A minibinder against a DUF6527 family protein

We start with a 75-residue minibinder that lays a strand along the edge of its target's sheet and rests two helices on the surface nearby. The target is a DUF6527 family protein from Gammaproteobacteria, possibly just one domain of it.

The target sequence: MSAFVAISPVLASASEGSVAFFCKGCDAPHIIHVGQGSGERWSFNGNYERPTFSPSVLVTWSPGRVCHSFIADGRIQYLDDSFHEIAGQTVDLARWAENWEAW

The starting binder: QKARKLKNGGYEILNGFVIAEFKKEKNKLKASNLSKKEKRRIGYEVVRKLRKEHPEFEDDLYELFESAIEVLVRQ

Backbone model:
């Protein structure tokens, strides 16, 4: 049984080193891995309410269909190469519980 | 294998297609007139199939899908 319950207003986790956020551009949750461990790992500033992850996040849905973003200080900045309608915009990270329950 | 380092300093996440496939199957269950018990059984079968077809992704992805099935059936 998995428990992707909110660990802050904007983040959820099921296990150490794994965090999820809800991307309104993709209308989907994404999981990134932070801290030390195997594989590619994002740096995390430790602020669960206003997270910063480094480096950028690129989610590939299919060839040429990507969501490219920077997450800093609790906001998500979508780069212009993102496939969806909010490409080029910076918005507050979505609230996890509300969006996850509706997903 | 679920993230790849980019030349320009980002990481690429390659599991979007599996998320899309799961969401399609979950939407079918949501729209169905099946009982909660049947939706849970079929939902877990969908997750099991995806996990078998795509063993390259970490277990937390499939745990996320299982959690989504539990949210669905609770509604």
């Amino acid at each position: 049984m998995s428990a992707f319950v909110a660990i802050s207003p904007v983040l959820a986790s099921a296990s150490e080193g794994s965090v999820a956020f809800f991307c309104k551009g993709c209308d989907a949750p994404h999981i990134i891995h932070v801290g030390q461990g195997s594989g590619e790992r994002w740096s995390f500033n430790g602020n669960y309410e206003r997270p910063t992850f480094s480096p950028s996040v690129l989610v590939t849905w299919s060839p040429g269909r990507v969501c490219h973003s920077f997450i800093a200080d609790g906001r998500i900045q979508y780069l212009d190469d993102s496939f969806h309608e909010i490409a080029g915009q910076t918005v507050d990270l979505a609230r996890w519980a509300e969006n996850w329950e509706a997903w | 294998q679920k993230a790849r380092k980019l030349k320009n300093g980002g990481y690429e996440i390659l599991n979007g297609f599996v998320i899309a496939e799961f969401k399609k199957e979950k939407n079918k269950l949501k729209a169905s007139n099946l009982s909660k018990k049947e939706k849970r059984r079929i939902g877990y079968e969908v997750v099991r199939k995806l996990r078998k077809e795509h063993p390259e992704f970490e277990d937390d992805l499939y745990e996320l899908f299982e959690s989504a099935i539990e949210v669905l059936v609770r509604q």

The binder's second strand pairs with the target's backbone, Tyr11 bonding to Ser56 and Leu58, and Ile13 to Leu58 and Thr60. Both side chains lie against the target's Trp42. The binder's first helix presents Ile19, Phe22, Lys23 and Lys26 to the target's Trp103, while its third brings Leu64, Ala68 and Val71 to the region around Trp100.

Every structure and outcome here comes from computer prediction, and none from an assay. In each round we compare a variant with the parent sequence, meaning the best design so far.

We begin with L64Y. The binder's Leu64, on the third helix, nestles among the target's Phe4, Pro29, Ile31 and Trp100. The complex bearing L64Y is predicted to be far looser than the parent's. The model cannot place this variant with confidence, so we have no new contacts to read. A plausible explanation is that a long, rigid ring with a hydroxyl fits poorly in a nonpolar pocket that leucine already fills.

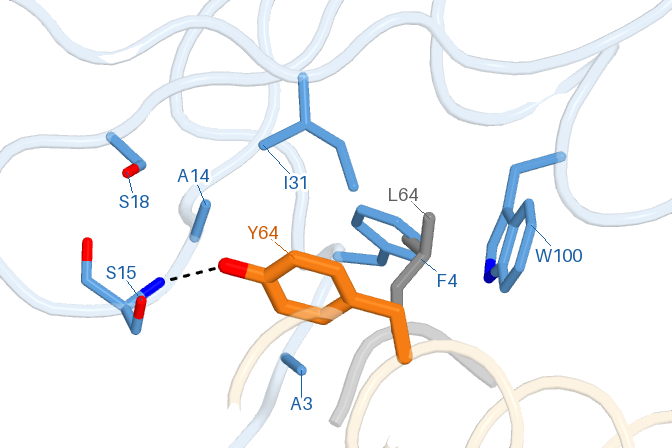
L64Y beside the target's Phe4, Ile31 and Trp100, with the old side chain gray, the new one orange and target residues blue. The close-ups each come from a single predicted structure, whose polar contacts are dashed; the text counts only contacts that most of the models share.

Next door is E63V, replacing a glutamate that rests against the target's Ser2. Our model suggests that this change enhances recognition of the target. The valine now touches the target's Phe4, probably extending the nonpolar patch around the binder's Leu64 where a charge used to be. The gain comes despite two lost hydrogen bonds, from the binder's Lys2 to His33 and Tyr11 to Ser56. E63V enters the parent sequence.

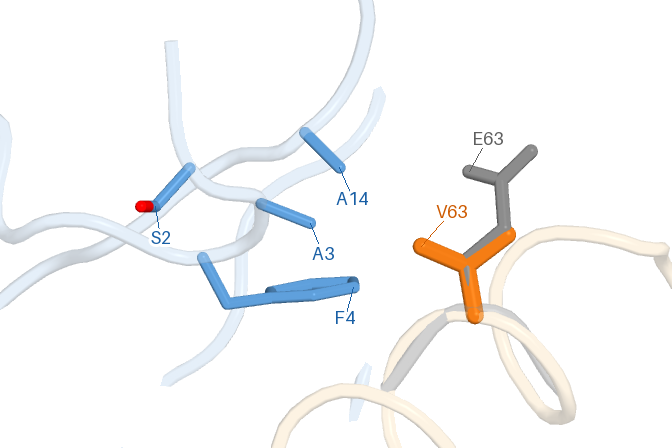
E63V with the target's Ser2, Ala3, Phe4 and Ala14.

Now we evaluate A3P and I19V together. In the parent, Ala3 on the first strand touches the target's Glu40, and Ile19 touches Trp61 and Trp103. The resulting binder is predicted to hold about as tightly as the parent. Proline meets the target's His33 and Trp42, and valine still reaches both of isoleucine's partners, so the shorter side chain may be enough. We keep neither change.

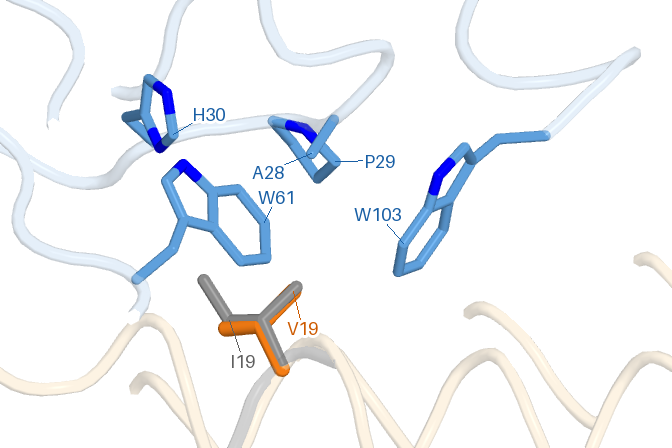
I19V near the target's Pro29, Trp61 and Trp103.

Further along the third helix, V71I adds one carbon to a valine lying against the target's Trp100 and Glu101. In the prediction, it seems to leave affinity intact. Isoleucine touches the same two residues, suggesting that the extra carbon fits but finds little to do. The parent keeps its valine.

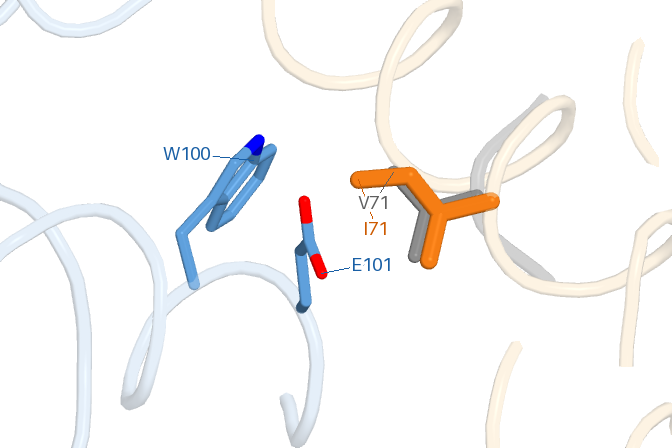
V71I with the target's Trp100 and Glu101.

Then comes I19M, which puts a flexible side chain where isoleucine meets the target's Trp61 and Trp103. The predicted effect on binding is essentially nil. Methionine retains both tryptophans, while the strand pairing shifts: the binder's Tyr11 regains its backbone bond to Ser56, and Ile13 loses its bond to Thr60. Position 19 appears to accept several nonpolar shapes, and the parent stays as it is.

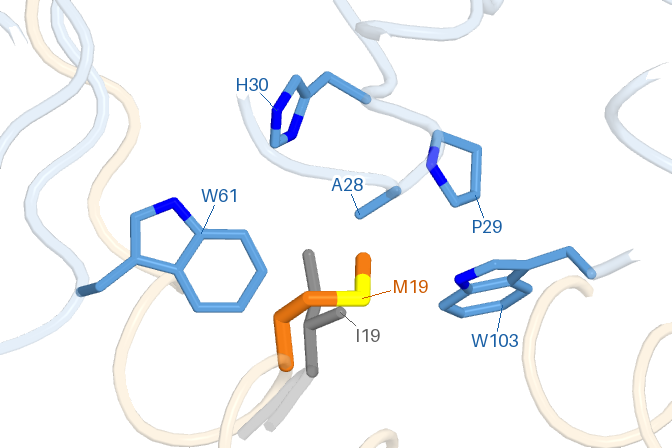
I19M near the target's His30, Trp61 and Trp103.

At the binder's amino terminus we have Q1Y with A3V. Gln1 has no lasting contact with the target, and Ala3 touches Glu40. Together these changes are expected to make the binder bind worse. Tyrosine reaches the target's Ile31 and His33, and valine reaches Trp42, but the binder's Asp60 loses its hydrogen bond to Ser18. That bond also disappeared in the neutral A3P and I19V pair, so the contacts offer no clear explanation. We cannot divide the blame, and both changes are dropped.

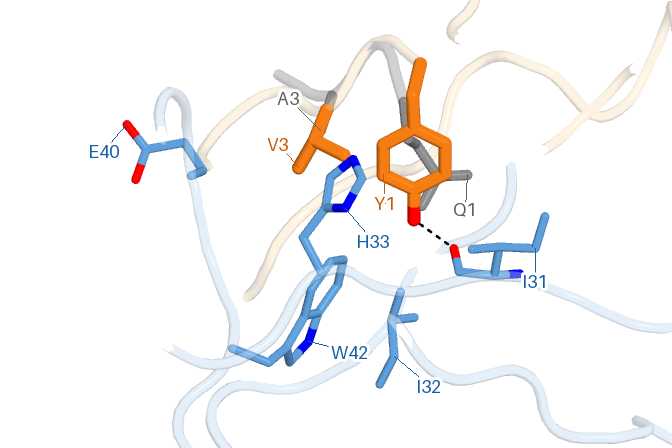
Q1Y and A3V with the target's Ile31, His33, Glu40 and Trp42.

We now take A3P alone, again replacing the alanine beside the target's Glu40. This complex is likely no different in strength from the parent's. Proline again lies on the target's His33 and Trp42, and the binder gains hydrogen bonds from Lys2 to Ser38 and Tyr11 to Glu40. Such exposed bonds may be worth little because water competes for them. Alanine stays.

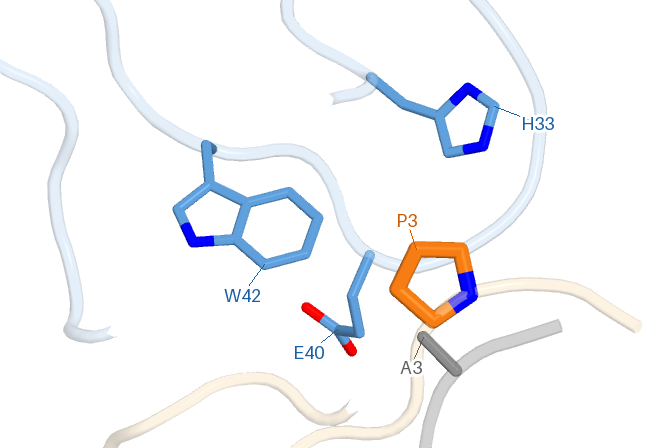
A3P with the target's His33, Glu40 and Trp42.

The next round combines N15D with V71I. Asn15, in a loop after the second strand, only grazes the target's Thr60, while Val71 touches Trp100 and Glu101. Our model suggests that the pair hinders recognition. Aspartate makes no stable contact, and isoleucine keeps valine's partners. Since V71I alone was neutral, suspicion falls on N15D, perhaps because a new charge sits near the interface without a partner. Neither is retained.

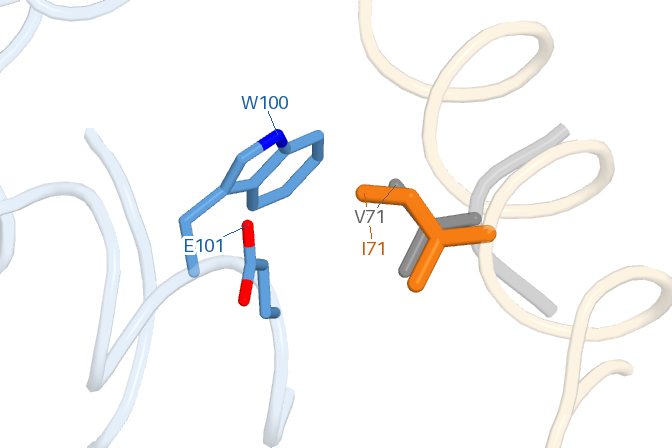
V71I, from the pair with N15D, beside the target's Trp100 and Glu101.

Here we evaluate Q1V with F22V. Gln1 has no regular partner, whereas Phe22, on the first helix, lies against the target's Trp103. The result is predicted to be a much looser binder. Val1 finds no partner either, and Val22 still touches Trp103. A small branched side chain covers less of a tryptophan than an aromatic ring does, and it suits a helix less well. That makes F22V the likelier cause, although it is not tested alone. We discard the pair.

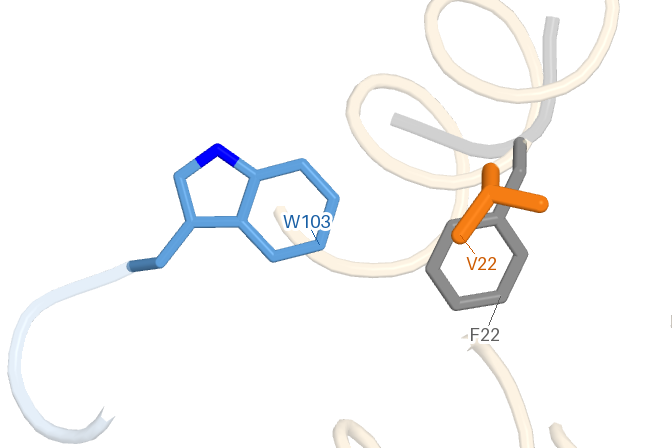
F22V with the target's Trp103.

Moving to the second strand, G9M gives a side chain to a glycine that just brushes the target's Pro55. The prediction is that it sharply diminishes affinity, and the change is dropped. No reliable bound arrangement emerges. Glycine may allow a backbone shape that leads into the pairing strand, or there may simply be no room for methionine.

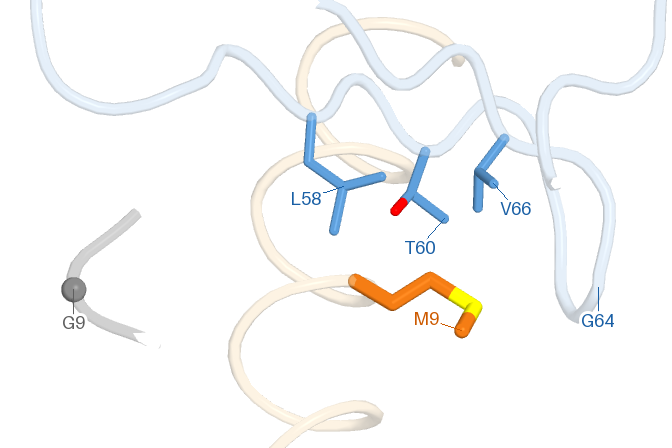
G9M laid onto the earlier design's pose, with the target's Leu58, Thr60, Gly64 and Val66.

Now consider K5M with N15Q. Lys5, on the first strand, makes only slight contact with the target's Glu40, as Asn15 does with Thr60. For binding, the computed verdict is strongly unfavorable. Again the model finds no trustworthy placement, so contacts cannot explain the result. Losing a positive charge near Glu40 could matter, as could disturbing the loop at position 15, but we cannot separate the two. The parent is unchanged.

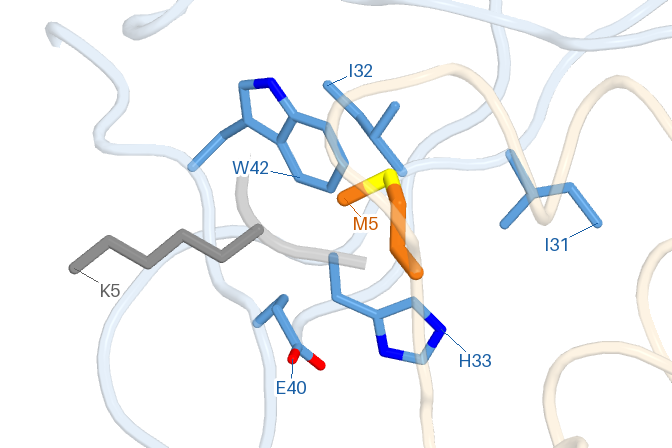
K5M laid onto the earlier design's pose, with the target's His33, Glu40 and Trp42.

With G10I we replace the neighboring glycine, which lightly touches the target's Pro55 and Ser56. This is expected to make the binder bind far worse. Isoleucine settles on the target's Leu58, while the binder's Leu6 loses that same residue. The binder's Val63 also leaves Phe4, and its Glu58 leaves His33. The added bulk seems to displace existing packing and shift the binder, so glycine stays.

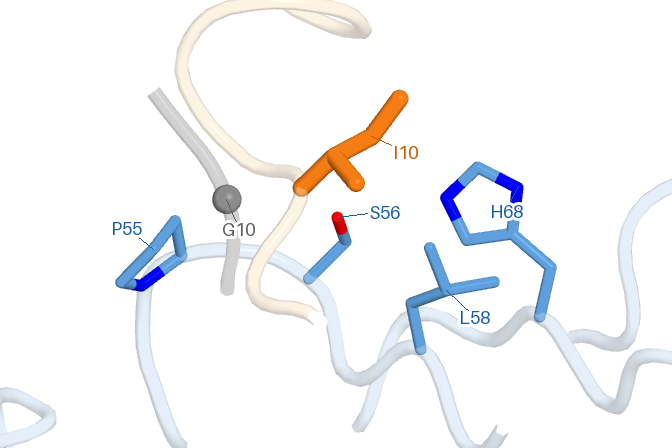
G10I with the target's Pro55, Ser56, Leu58 and His68.

We turn to K2Y with I19M. In this parent Lys2, in the amino-terminal loop, has no consistent target contact, and Ile19 touches Trp61 and Trp103. The complex bearing both changes is predicted to be tighter. Tyrosine lies against the target's His33, and methionine keeps both tryptophans. I19M alone was neutral and brought the same shifts in strand pairing, so the gain probably comes from tyrosine offering a flat ring to the histidine. K2Y is not tested alone, however, and both changes join E63V in the parent sequence.

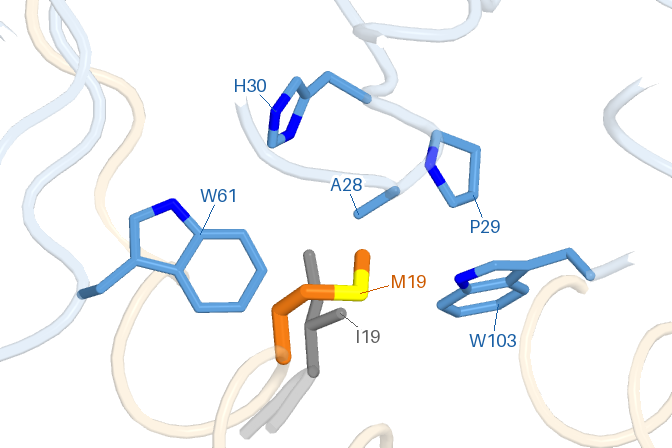
I19M, from the pair with K2Y, near the target's His30, Trp61 and Trp103.

On this new parent we try V71F, at the valine touching the target's Trp100 and Glu101. Our model suggests that it greatly hinders recognition. Phenylalanine keeps both partners and the binder's amino terminus gains contacts, but its Lys23 loses hydrogen bonds to the backbone of the target's Cys26 and Asp27. Given that isoleucine was tolerated, the ring may be large enough to tilt the helices away. We keep valine.

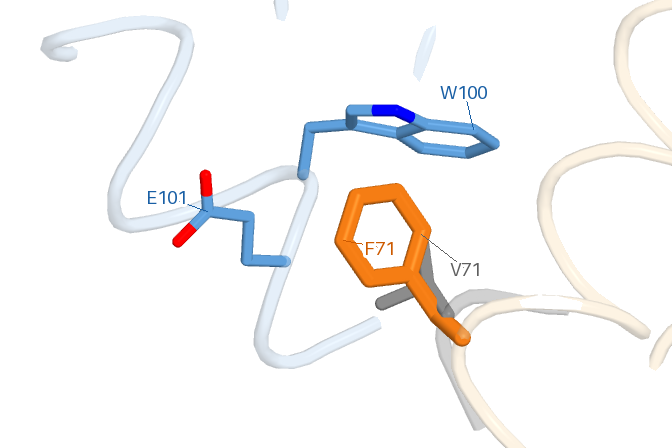
V71F with the target's Trp100 and Glu101.

Next we evaluate F22M with L64M. Phe22 rests on the target's Trp103, and Leu64 sits among Phe4, Pro29, Ile31 and Trp100. The predicted result is a far looser binder. Met64 keeps all four partners, but Met22 no longer holds steady contact with the target. That echoes the round containing F22V and suggests that the ring matters, though a poorer fit at position 64 could also contribute. Neither change is kept.

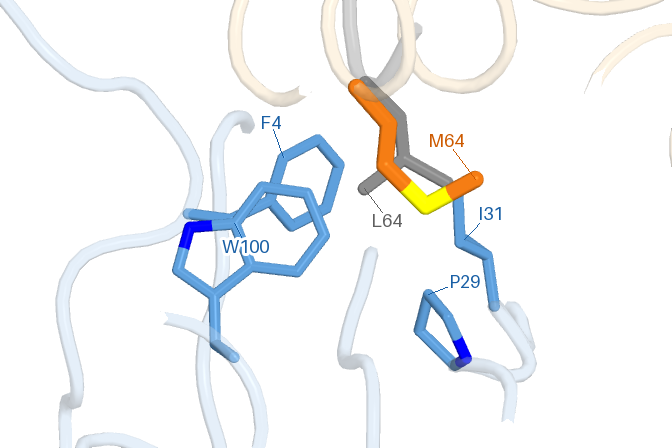
L64M, from the pair with F22M, among the target's Phe4, Pro29, Ile31 and Trp100.

L64Q places an amide where leucine touches those same four target residues. In the model, it seems to diminish affinity severely, and it is dropped. Glutamine reaches all four, so the list of partners does not explain the loss. More likely, burying a polar group among nonpolar side chains costs hydrogen bonds to water that the pocket cannot replace.

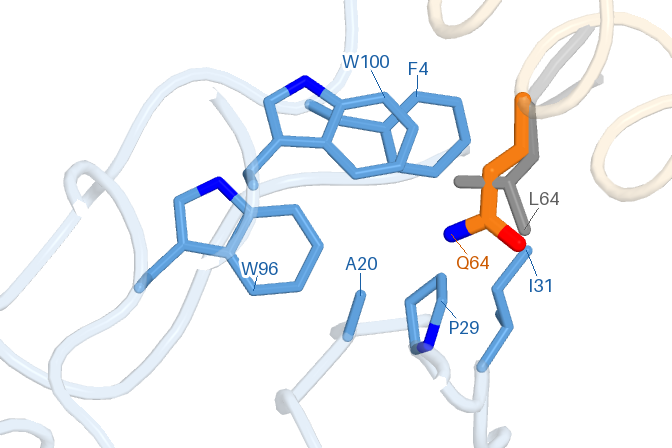
L64Q with the target's Phe4, Pro29, Ile31 and Trp100.

The best design overall carries K2Y, I19M and E63V. It is predicted to bind far better than the starting design, with a confidently modelled interface.

Its sequence: QYARKLKNGGYEILNGFVMAEFKKEKNKLKASNLSKKEKRRIGYEVVRKLRKEHPEFEDDLYVLFESAIEVLVRQ

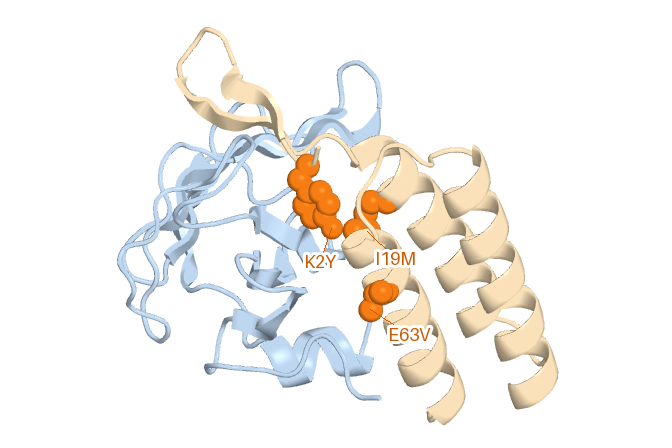
The final complex, with the target pale blue, the binder pale orange and side chains that differ from the start as orange spheres.

So what does this target want? The predictions favor a binder strand paired with the target's Ser56 and Leu58, presenting Tyr11 and Ile13 to Trp42, with glycines preserved at binder positions 9 and 10. They favor leucine at 64 in the pocket of Phe4, Pro29, Ile31 and Trp100, and a small nonpolar neighbor, valine, at 63. Against the target's Trp103, they point to phenylalanine at 22, alongside lysines at 23, 26 and 30 that bond to nearby target backbone. Tyrosine at 2 appears to suit the target's His33.

There is some freedom: binder position 19 accepts isoleucine, methionine or apparently valine, position 3 alanine or proline, and position 71 valine or isoleucine. The predictions argue against tyrosine or glutamine at 64, a ring at 71 and bulk at either glycine. More tentatively, because the evidence comes from paired changes, they discourage replacing Phe22 or Asn15.